Side-chain swaps in a minibinder against L-rhamnose mutarotase

The target was L-rhamnose mutarotase from Gammaproteobacteria.

Target sequence: MQQHVLMIDLVDDETMIGEYVAWHASGAVPASVISSIRDSGITAMNIYRVANRLAMVIEVTDDFSFKSKAVSDREDPDVVAWEALMARFQRPLPCAEPGEKWVIGELIFNLTATS

Starting binder sequence: GVNEMKRAFRSILENAPEEELYSELFRLHVRLVPLAKRVTDPEELREVKELKFSVWLAAAAQSAREAAQ

Co-folded model of the target and the binder:
């Protein structure tokens, strides 16, 4: 079991932020998108917001692969449509590579390893 | 009810100005989410879920058209 943290911003507009949050309300995310997330090996997903900044925390199975998920996502028309809709609201971080949306956070401190 | 929401969907598709189409579909989606949680009749629930799916796809399609402009 592994954990990843990913970051992206939203367009800094109150209406856009509110609409993004509404699309993620309980029962609002399309069932086919939920199934795709689970089928990729993501066992938990929580998205947190502070102002226009988002942090996604996921737990994944040991055989999970971001590369494999990206391939299957491109082949699923519902996921493609959902990701295109989400792009309406998202503002990639300045450090994001071209075409990159969510950026994977680097672990820089682990309390358990502290001397 | 679901029939009222179906009529709203049809009216939005037929009458909403292009500039407001996405917003109207988004607002309808917002109304359908809690309706799907309240409905207990299995046939009505199926209809609400089917409508919610159609509304979502229409909103996403309009958003994609706007991004392509």
């Amino acid at each position: 079991m592994q954990q990843h943290v990913l970051m992206i911003d939203l367009v800094d507009d109150e209406t856009m932020i509110g609409e993004y949050v509404a699309w993620h309300a309980s029962g609002a995310v399309p069932a086919s998108v939920i199934s795709s997330i689970r089928d990729s090996g993501i066992t938990a997903m929580n998205i947190y917001r502070v102002a226009n900044r988002l942090a996604m925390v996921i737990e994944v199975t040991d055989d999970f692969s971001f590369k494999s998920k990206a391939v299957s996502d491109r082949e699923d028309p519902d996921v493609v449509a959902w990701e295109a809709l989400m792009a309406r609201f998202q503002r990639p971080l300045p450090c994001a590579e071209p075409g990159e949306k969510w950026v994977i956070g680097e672990l820089i401190f682990n309390l358990t390893a502290t001397s | 009810g679901v029939n009222e929401m179906k009529r709203a969907f049809r009216s939005i598709l037929e009458n909403a100005p292009e500039e407001e189409l996405y917003s109207e579909l988004f607002r309808l989606h917002v109304r359908l989410v809690p309706l799907a949680k309240r409905v207990t009749d299995p046939e009505e629930l199926r209809e609400v879920k089917e409508l919610k799916f159609s509304v979502w796809l229409a909103a996403a399609a309009q958003s994609a058209r706007e991004a392509a402009q």

All structures and outcomes below came from computer prediction, and no binding was measured.

Step 1. The starting binder received methionine in place of Leu57 and aspartate in place of Ala60, both on helix 3. Leu57 had grazed target Asp78, and Ala60 target Ala81 and Leu85. Computed binding fell sharply, and no reliable complex emerged. A charge beside that nonpolar patch may have been costly, although neither swap was tested alone.

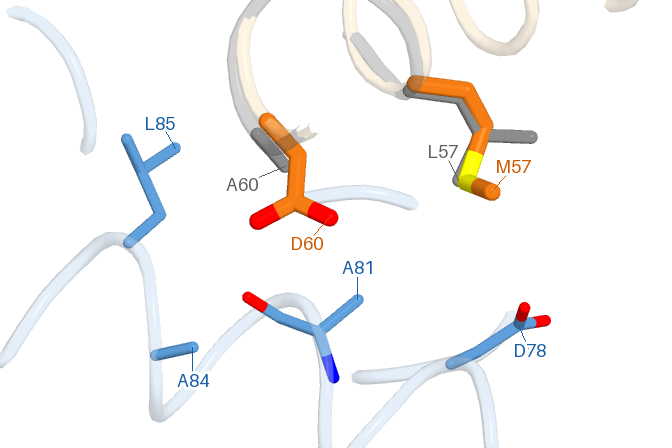
Swaps to Met57 and Asp60 near target Asp78, Ala81 and Leu85, with old side chains gray, new ones orange and target residues blue. In every panel, a dashed line is a polar contact in that particular model; a bond that most other predictions lack is treated as absent in the text.

Step 2. The binder took tryptophan in place of Tyr22 on helix 2 and tyrosine in place of Ser63 on helix 3. Tyr22 had hydrogen-bonded to target Trp23 and rested against Leu85 and Arg88; Ser63 had hydrogen-bonded to that same arginine. The calculation strongly disfavored the pair. The binder's placement became uncertain, perhaps because the larger rings crowded this end of the site.

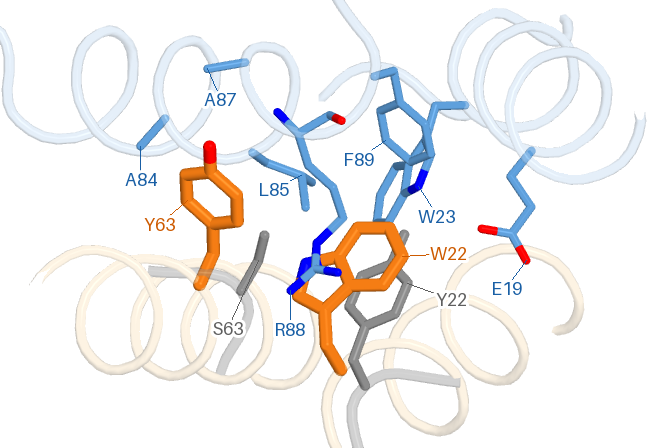
Swaps to Trp22 and Tyr63 near target Trp23, Leu85 and Arg88.

Step 3. This step put isoleucine in place of Trp56 and threonine in place of Leu57. On helix 3, Trp56 had lain against target Trp23, Pro30, Asp78, Ala81 and Trp82, while Leu57 only brushed Asp78. The modelled interaction became much weaker. Ile56 reached target Leu85 but left Asp78 and Ala81, and Thr57 skimmed Ala81. Losing a flat ring in this largely nonpolar pocket was a plausible cause, though the swaps were not separated.

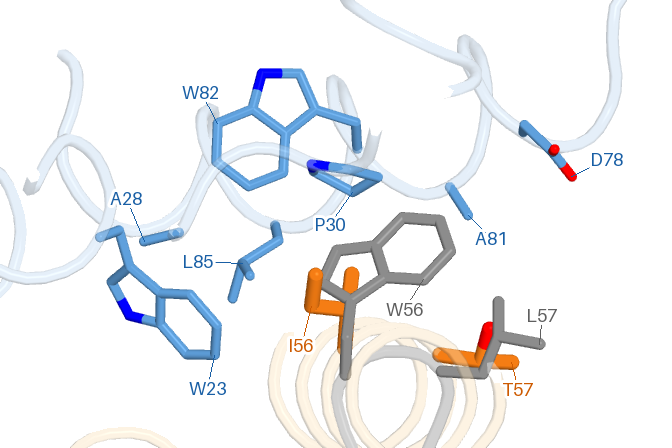
Swaps to Ile56 and Thr57 near target Trp23, Pro30, Ala81 and Trp82.

Step 4. The single swap was leucine in place of His29, a helix 2 residue that sat against target Trp23 and Ala28. Computed binding dropped steeply. No dependable binding arrangement was found, suggesting that the flat, polar ring supplied a fit that a branched hydrocarbon could not.

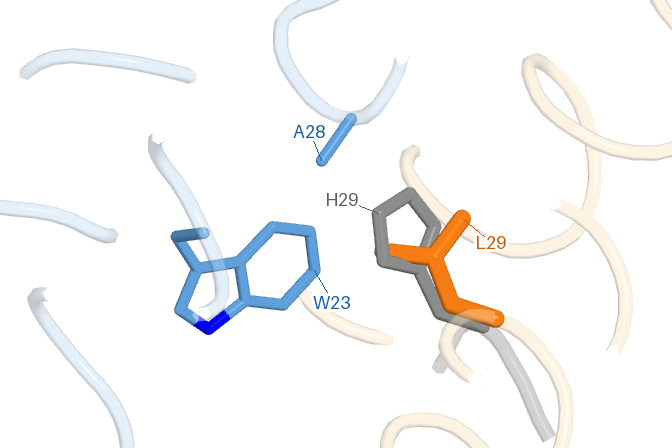
The swap to Leu29 beside target Trp23 and Ala28.

Step 5. Helix 2 received alanine in place of Pro34, which had no lasting target contact, and helix 3 aspartate in place of Glu66, which formed a salt bridge with target Arg88. Computed binding went up, and this design became the running best. Asp66 kept the bridge, Ala34 stayed clear of the target, and binder Lys37 lost a hydrogen bond to target Ser26. These contacts did not explain the gain; removing a proline may have steadied the helix.

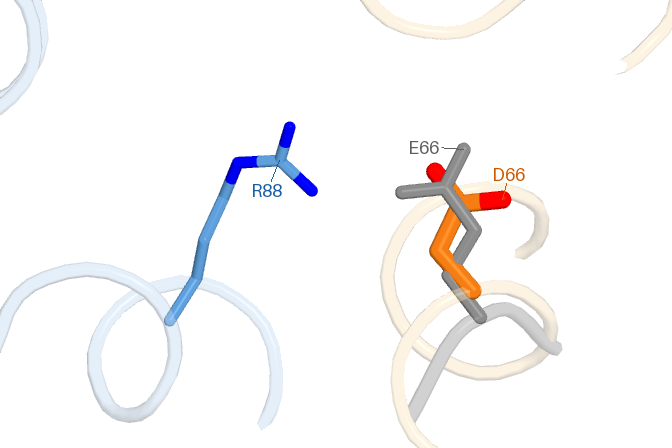
The swap to Asp66 beside target Arg88.

Step 6. The running best was given proline in place of Phe26 and phenylalanine in place of Ala59. Phe26, on helix 2, had covered target Glu19, Ala22 and Trp23, and Ala59, on helix 3, also touched Trp23. This combination was heavily disfavored by the calculation, which could not place the binder with confidence. Proline may have distorted the helix, or the new ring may have collided with target Trp23.

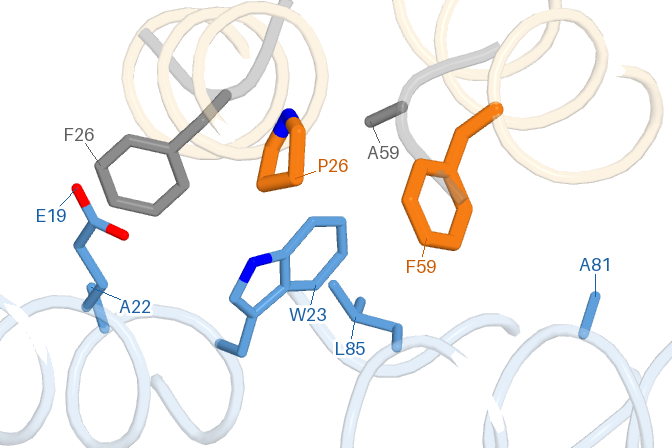
Swaps to Pro26 and Phe59 near target Glu19, Ala22 and Trp23.

Step 7. Next came tryptophan in place of Val33, which lay on helix 2 against the target loop at Gly27 and Ala28. The modelled interaction weakened greatly. Trp33 kept those contacts, added target Ala25 and hydrogen-bonded to the backbone of target Ser26, while binder Lys37 stopped resting on that serine. The added contacts did not account for the loss; the bulky ring may have strained the fit.

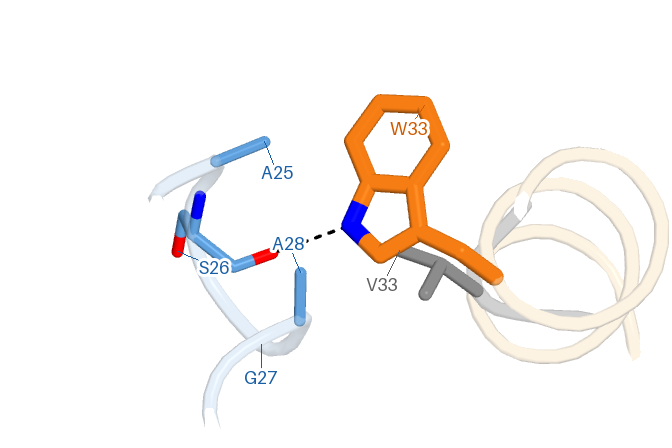
The swap to Trp33 beside target Ala25, Ser26, Gly27 and Ala28.

Step 8. The swaps were arginine in place of Phe26, which touched target Glu19, Ala22 and Trp23, and tyrosine in place of Ser63, the hydrogen-bond partner of target Arg88. Computed binding went far down, leaving no trustworthy complex. Arginine might have paired with target Glu19, but it probably suited the nonpolar surface poorly. Tyr63, shared with step 2, was an equally possible cause.

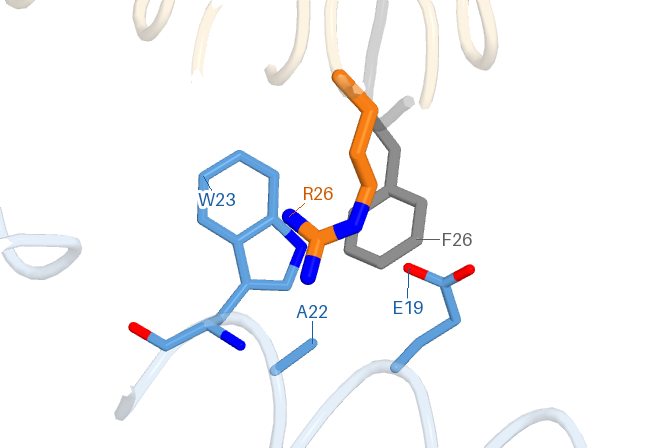
The swap to Arg26 beside target Glu19, Ala22 and Trp23.

Step 9. Helix 3 took leucine in place of Lys52, whose amino group hydrogen-bonded to the backbone of target Gly27. The modelled interaction was essentially unchanged, so the running best stood. Leu52 made no steady contact, and binder Val33 left the target loop, but binder Phe53 met target Pro30. The hydrogen bond was apparently dispensable, or the shifted packing offset its loss.

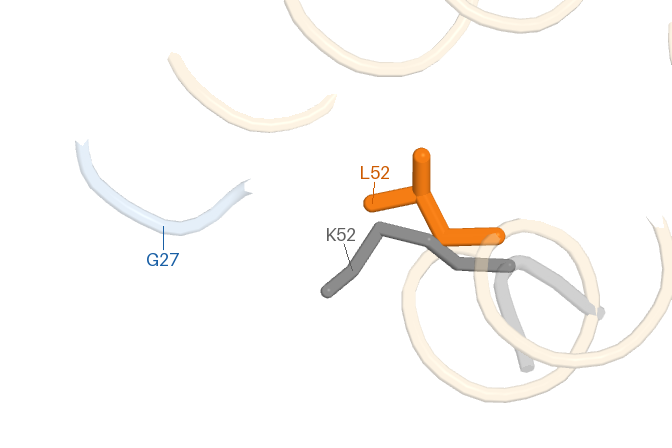
The swap to Leu52 beside target Gly27.

Step 10. This step tested phenylalanine in place of Trp56, the ring lying among target Trp23, Pro30, Asp78, Ala81 and Trp82. The calculation favored the swap, and it joined Ala34 and Asp66 in the running best. Phe56 exchanged target Asp78 for Leu85 and kept the other contacts. Binder Phe53 settled against target Pro30 and binder Ser63 against target Arg88, while helix 2 loosened its hold on the target loop. The smaller, wholly nonpolar ring probably seated better in the pocket.

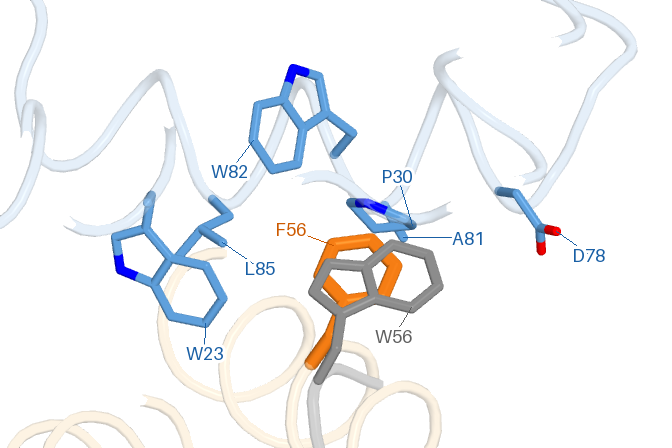
The swap to Phe56 among target Trp23, Pro30, Ala81, Trp82 and Leu85.

Step 11. The binder received arginine in place of Val30, a helix 2 residue without steady target contact, and glutamate in place of Asp66, the salt-bridge partner of target Arg88. Computed binding held level, and neither swap was kept. Arg30 reached target Ala22 and Glu66 preserved the bridge, suggesting that the acid's length mattered little.

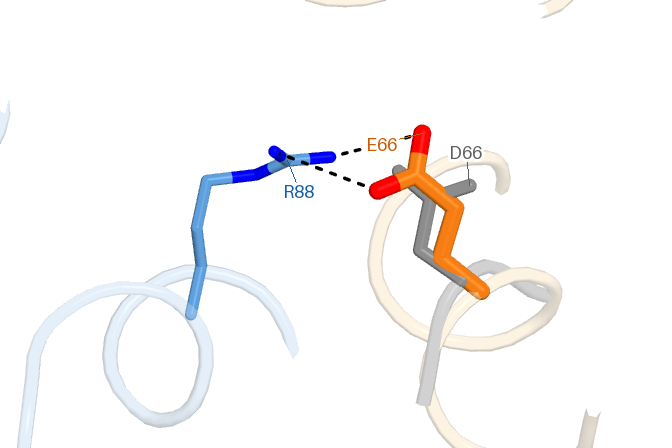
The swap to Glu66 beside target Arg88.

Step 12. The swaps were tyrosine in place of Lys37 on helix 2 and alanine in place of Phe53 on helix 3. Lys37 by then only grazed target Ser26, whereas Phe53 leaned on target Pro30 and Asp78. The modelled interaction got weaker. Tyr37 hydrogen-bonded to both the backbone and the side chain of target Ser26, but Ala53 lost touch with the target. New bonds at the edge may not have repaid the lost ring.

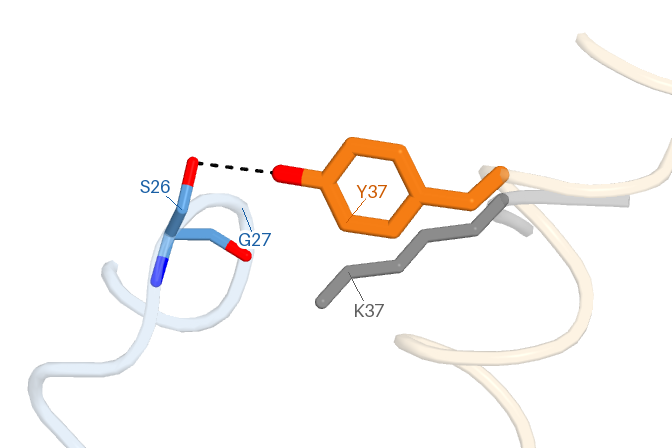
The swap to Tyr37 beside target Ser26 and Gly27.

Step 13. Helix 2 was given phenylalanine in place of Tyr22 and asparagine in place of Lys37. Tyr22 had hydrogen-bonded to target Glu19 and Trp23 and touched Arg88; Lys37 had brushed target Ser26. Computed binding went down. Phe22 lay against target Leu85, Arg88 and Phe89 without those hydrogen bonds, while Asn37 barely met the target. The missing hydroxyl was the likelier cause, though it was not isolated.

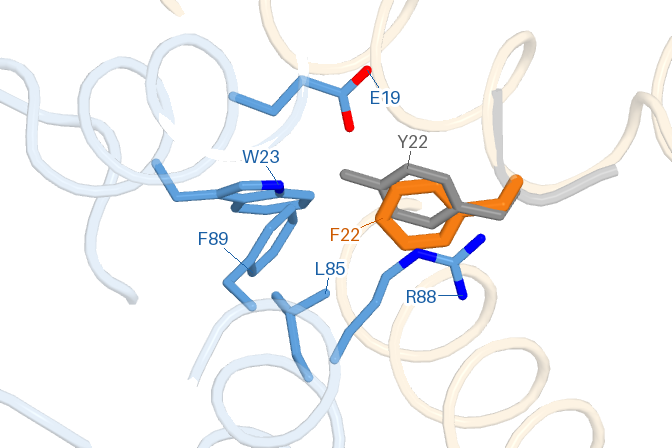
The swap to Phe22 near target Glu19, Trp23, Leu85, Arg88 and Phe89.

Step 14. This step put leucine in place of both Phe26, which covered target Glu19, Ala22 and Trp23, and Phe53, which touched target Pro30 and Asp78. The calculation disfavored the pair. Leu26 no longer reached target Ala22, and Leu53 merely skimmed target Asp78. Leucine preserved nonpolar character but probably covered too little surface at one or both positions.

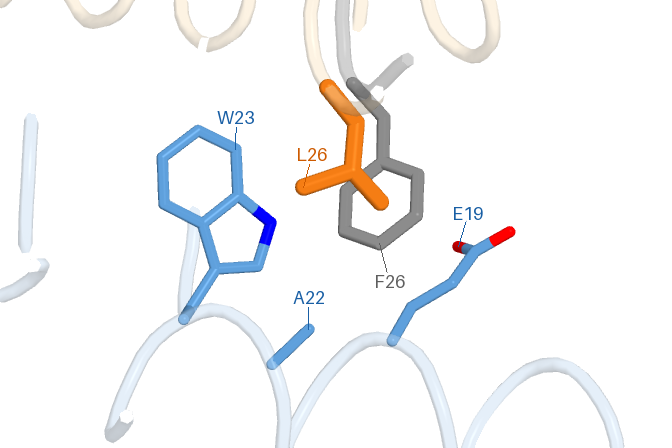
The swap to Leu26 beside target Glu19, Ala22 and Trp23.

Step 15. The lone swap was histidine in place of Phe53, the ring against target Pro30 and Asp78. Computed binding barely moved, and phenylalanine was retained. His53 left target Pro30 but touched and hydrogen-bonded to Asp78, so a polar contact seemed to make up for a nonpolar one.

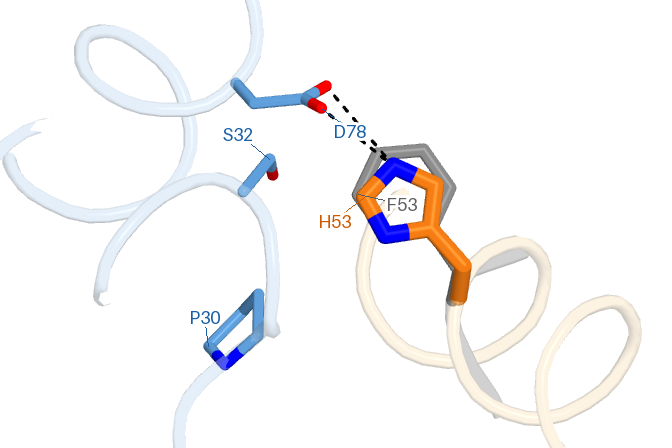
The swap to His53 near target Pro30, Ser32 and Asp78.

Step 16. Helix 2 took glycine in place of Val33, which rested on target Ala28. The calculation was indifferent, and the running best stayed. Gly33 had no lasting contact with the target. Taken with step 7, this suggested that the position tolerated lost bulk far better than added bulk.

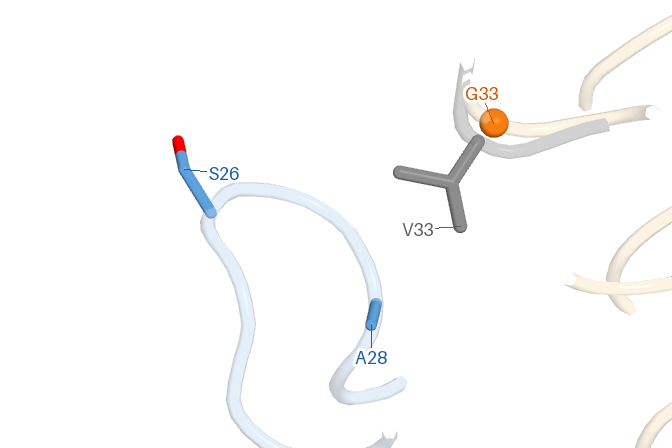
The swap to Gly33 near target Ser26 and Ala28.

Step 17. Helix 3 received valine in place of Leu51, which had no steady target contact, and glutamate in place of Asp66, which paired with target Arg88. The modelled interaction stayed about as strong, and the swaps were dropped. Val51 remained clear of the target and Glu66 held the salt bridge, again implying that either acid served.

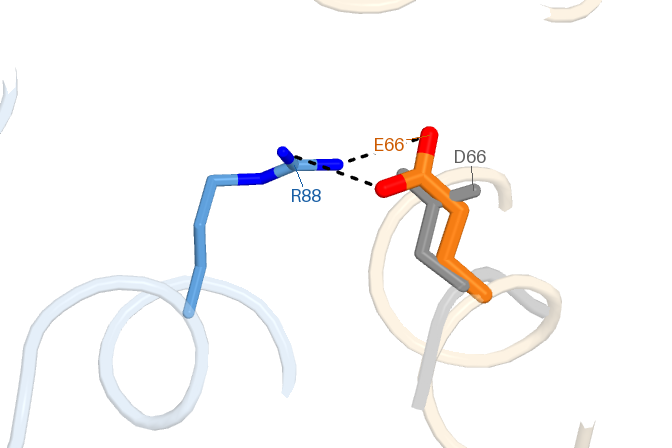
The swap to Glu66 next to target Arg88.

Step 18. The swaps were leucine in place of Phe53, which touched target Pro30 and Asp78, and asparagine in place of Phe56, which met target Trp23, Pro30, Ala81, Trp82 and Leu85. Computed binding fell by a wide margin. Leu53 kept only target Pro30, and Asn56 only Trp23 and Pro30. A small polar amide probably left the pocket underfilled, although Leu53 may have contributed.

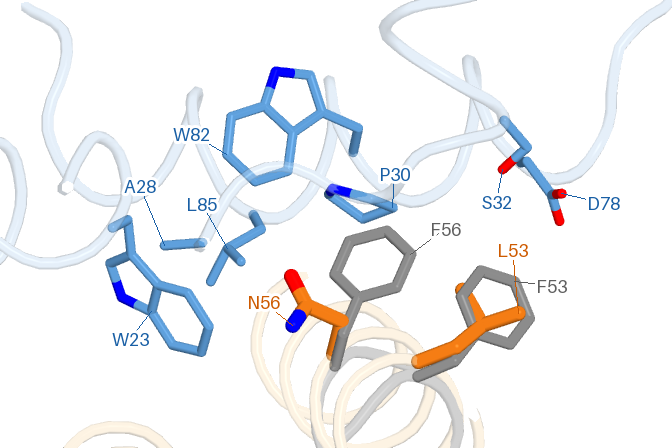
Swaps to Leu53 and Asn56 near target Trp23, Pro30, Asp78, Trp82 and Leu85.

The best design overall was that of step 10, carrying Ala34, Phe56 and Asp66. Its interface was predicted with confidence, and its computed binding exceeded that of the starting binder.

Final binder sequence: GVNEMKRAFRSILENAPEEELYSELFRLHVRLVALAKRVTDPEELREVKELKFSVFLAAAAQSARDAAQ

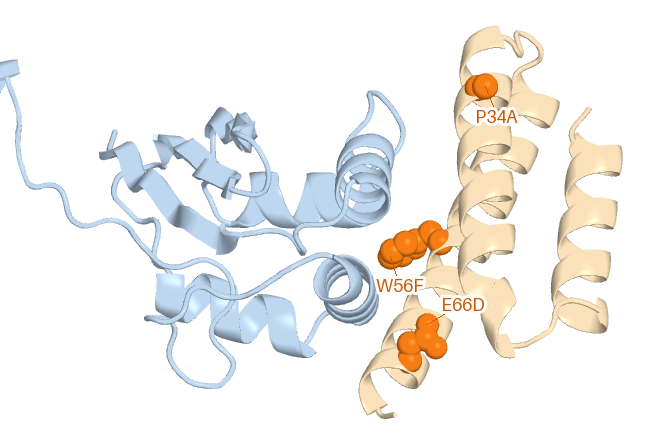
The final complex, with the target pale blue, the binder pale orange and side chains that differ from the start as orange spheres.

The predictions favored a binder that surrounded target Trp23 with rings. Binder position 56 did best with phenylalanine, in the pocket formed by target Trp23, Pro30, Ala81, Trp82 and Leu85, and position 29 preferred histidine to leucine. Paired swaps also pointed, less firmly, to phenylalanine at binder position 26, a ring at 53 (where histidine matched phenylalanine), and tyrosine at 22 for hydrogen bonds to target Glu19 and Trp23. Target Arg88 was well served by binder Ser63 and either acid at 66.

The calculation disfavored tryptophan at binder position 33, as well as combinations that removed the ring at 26 or 56, enlarged 59 or 63, or placed a charge at 60. Extra contacts with the target loop around Ser26 brought no predicted benefit in the designs that gained them.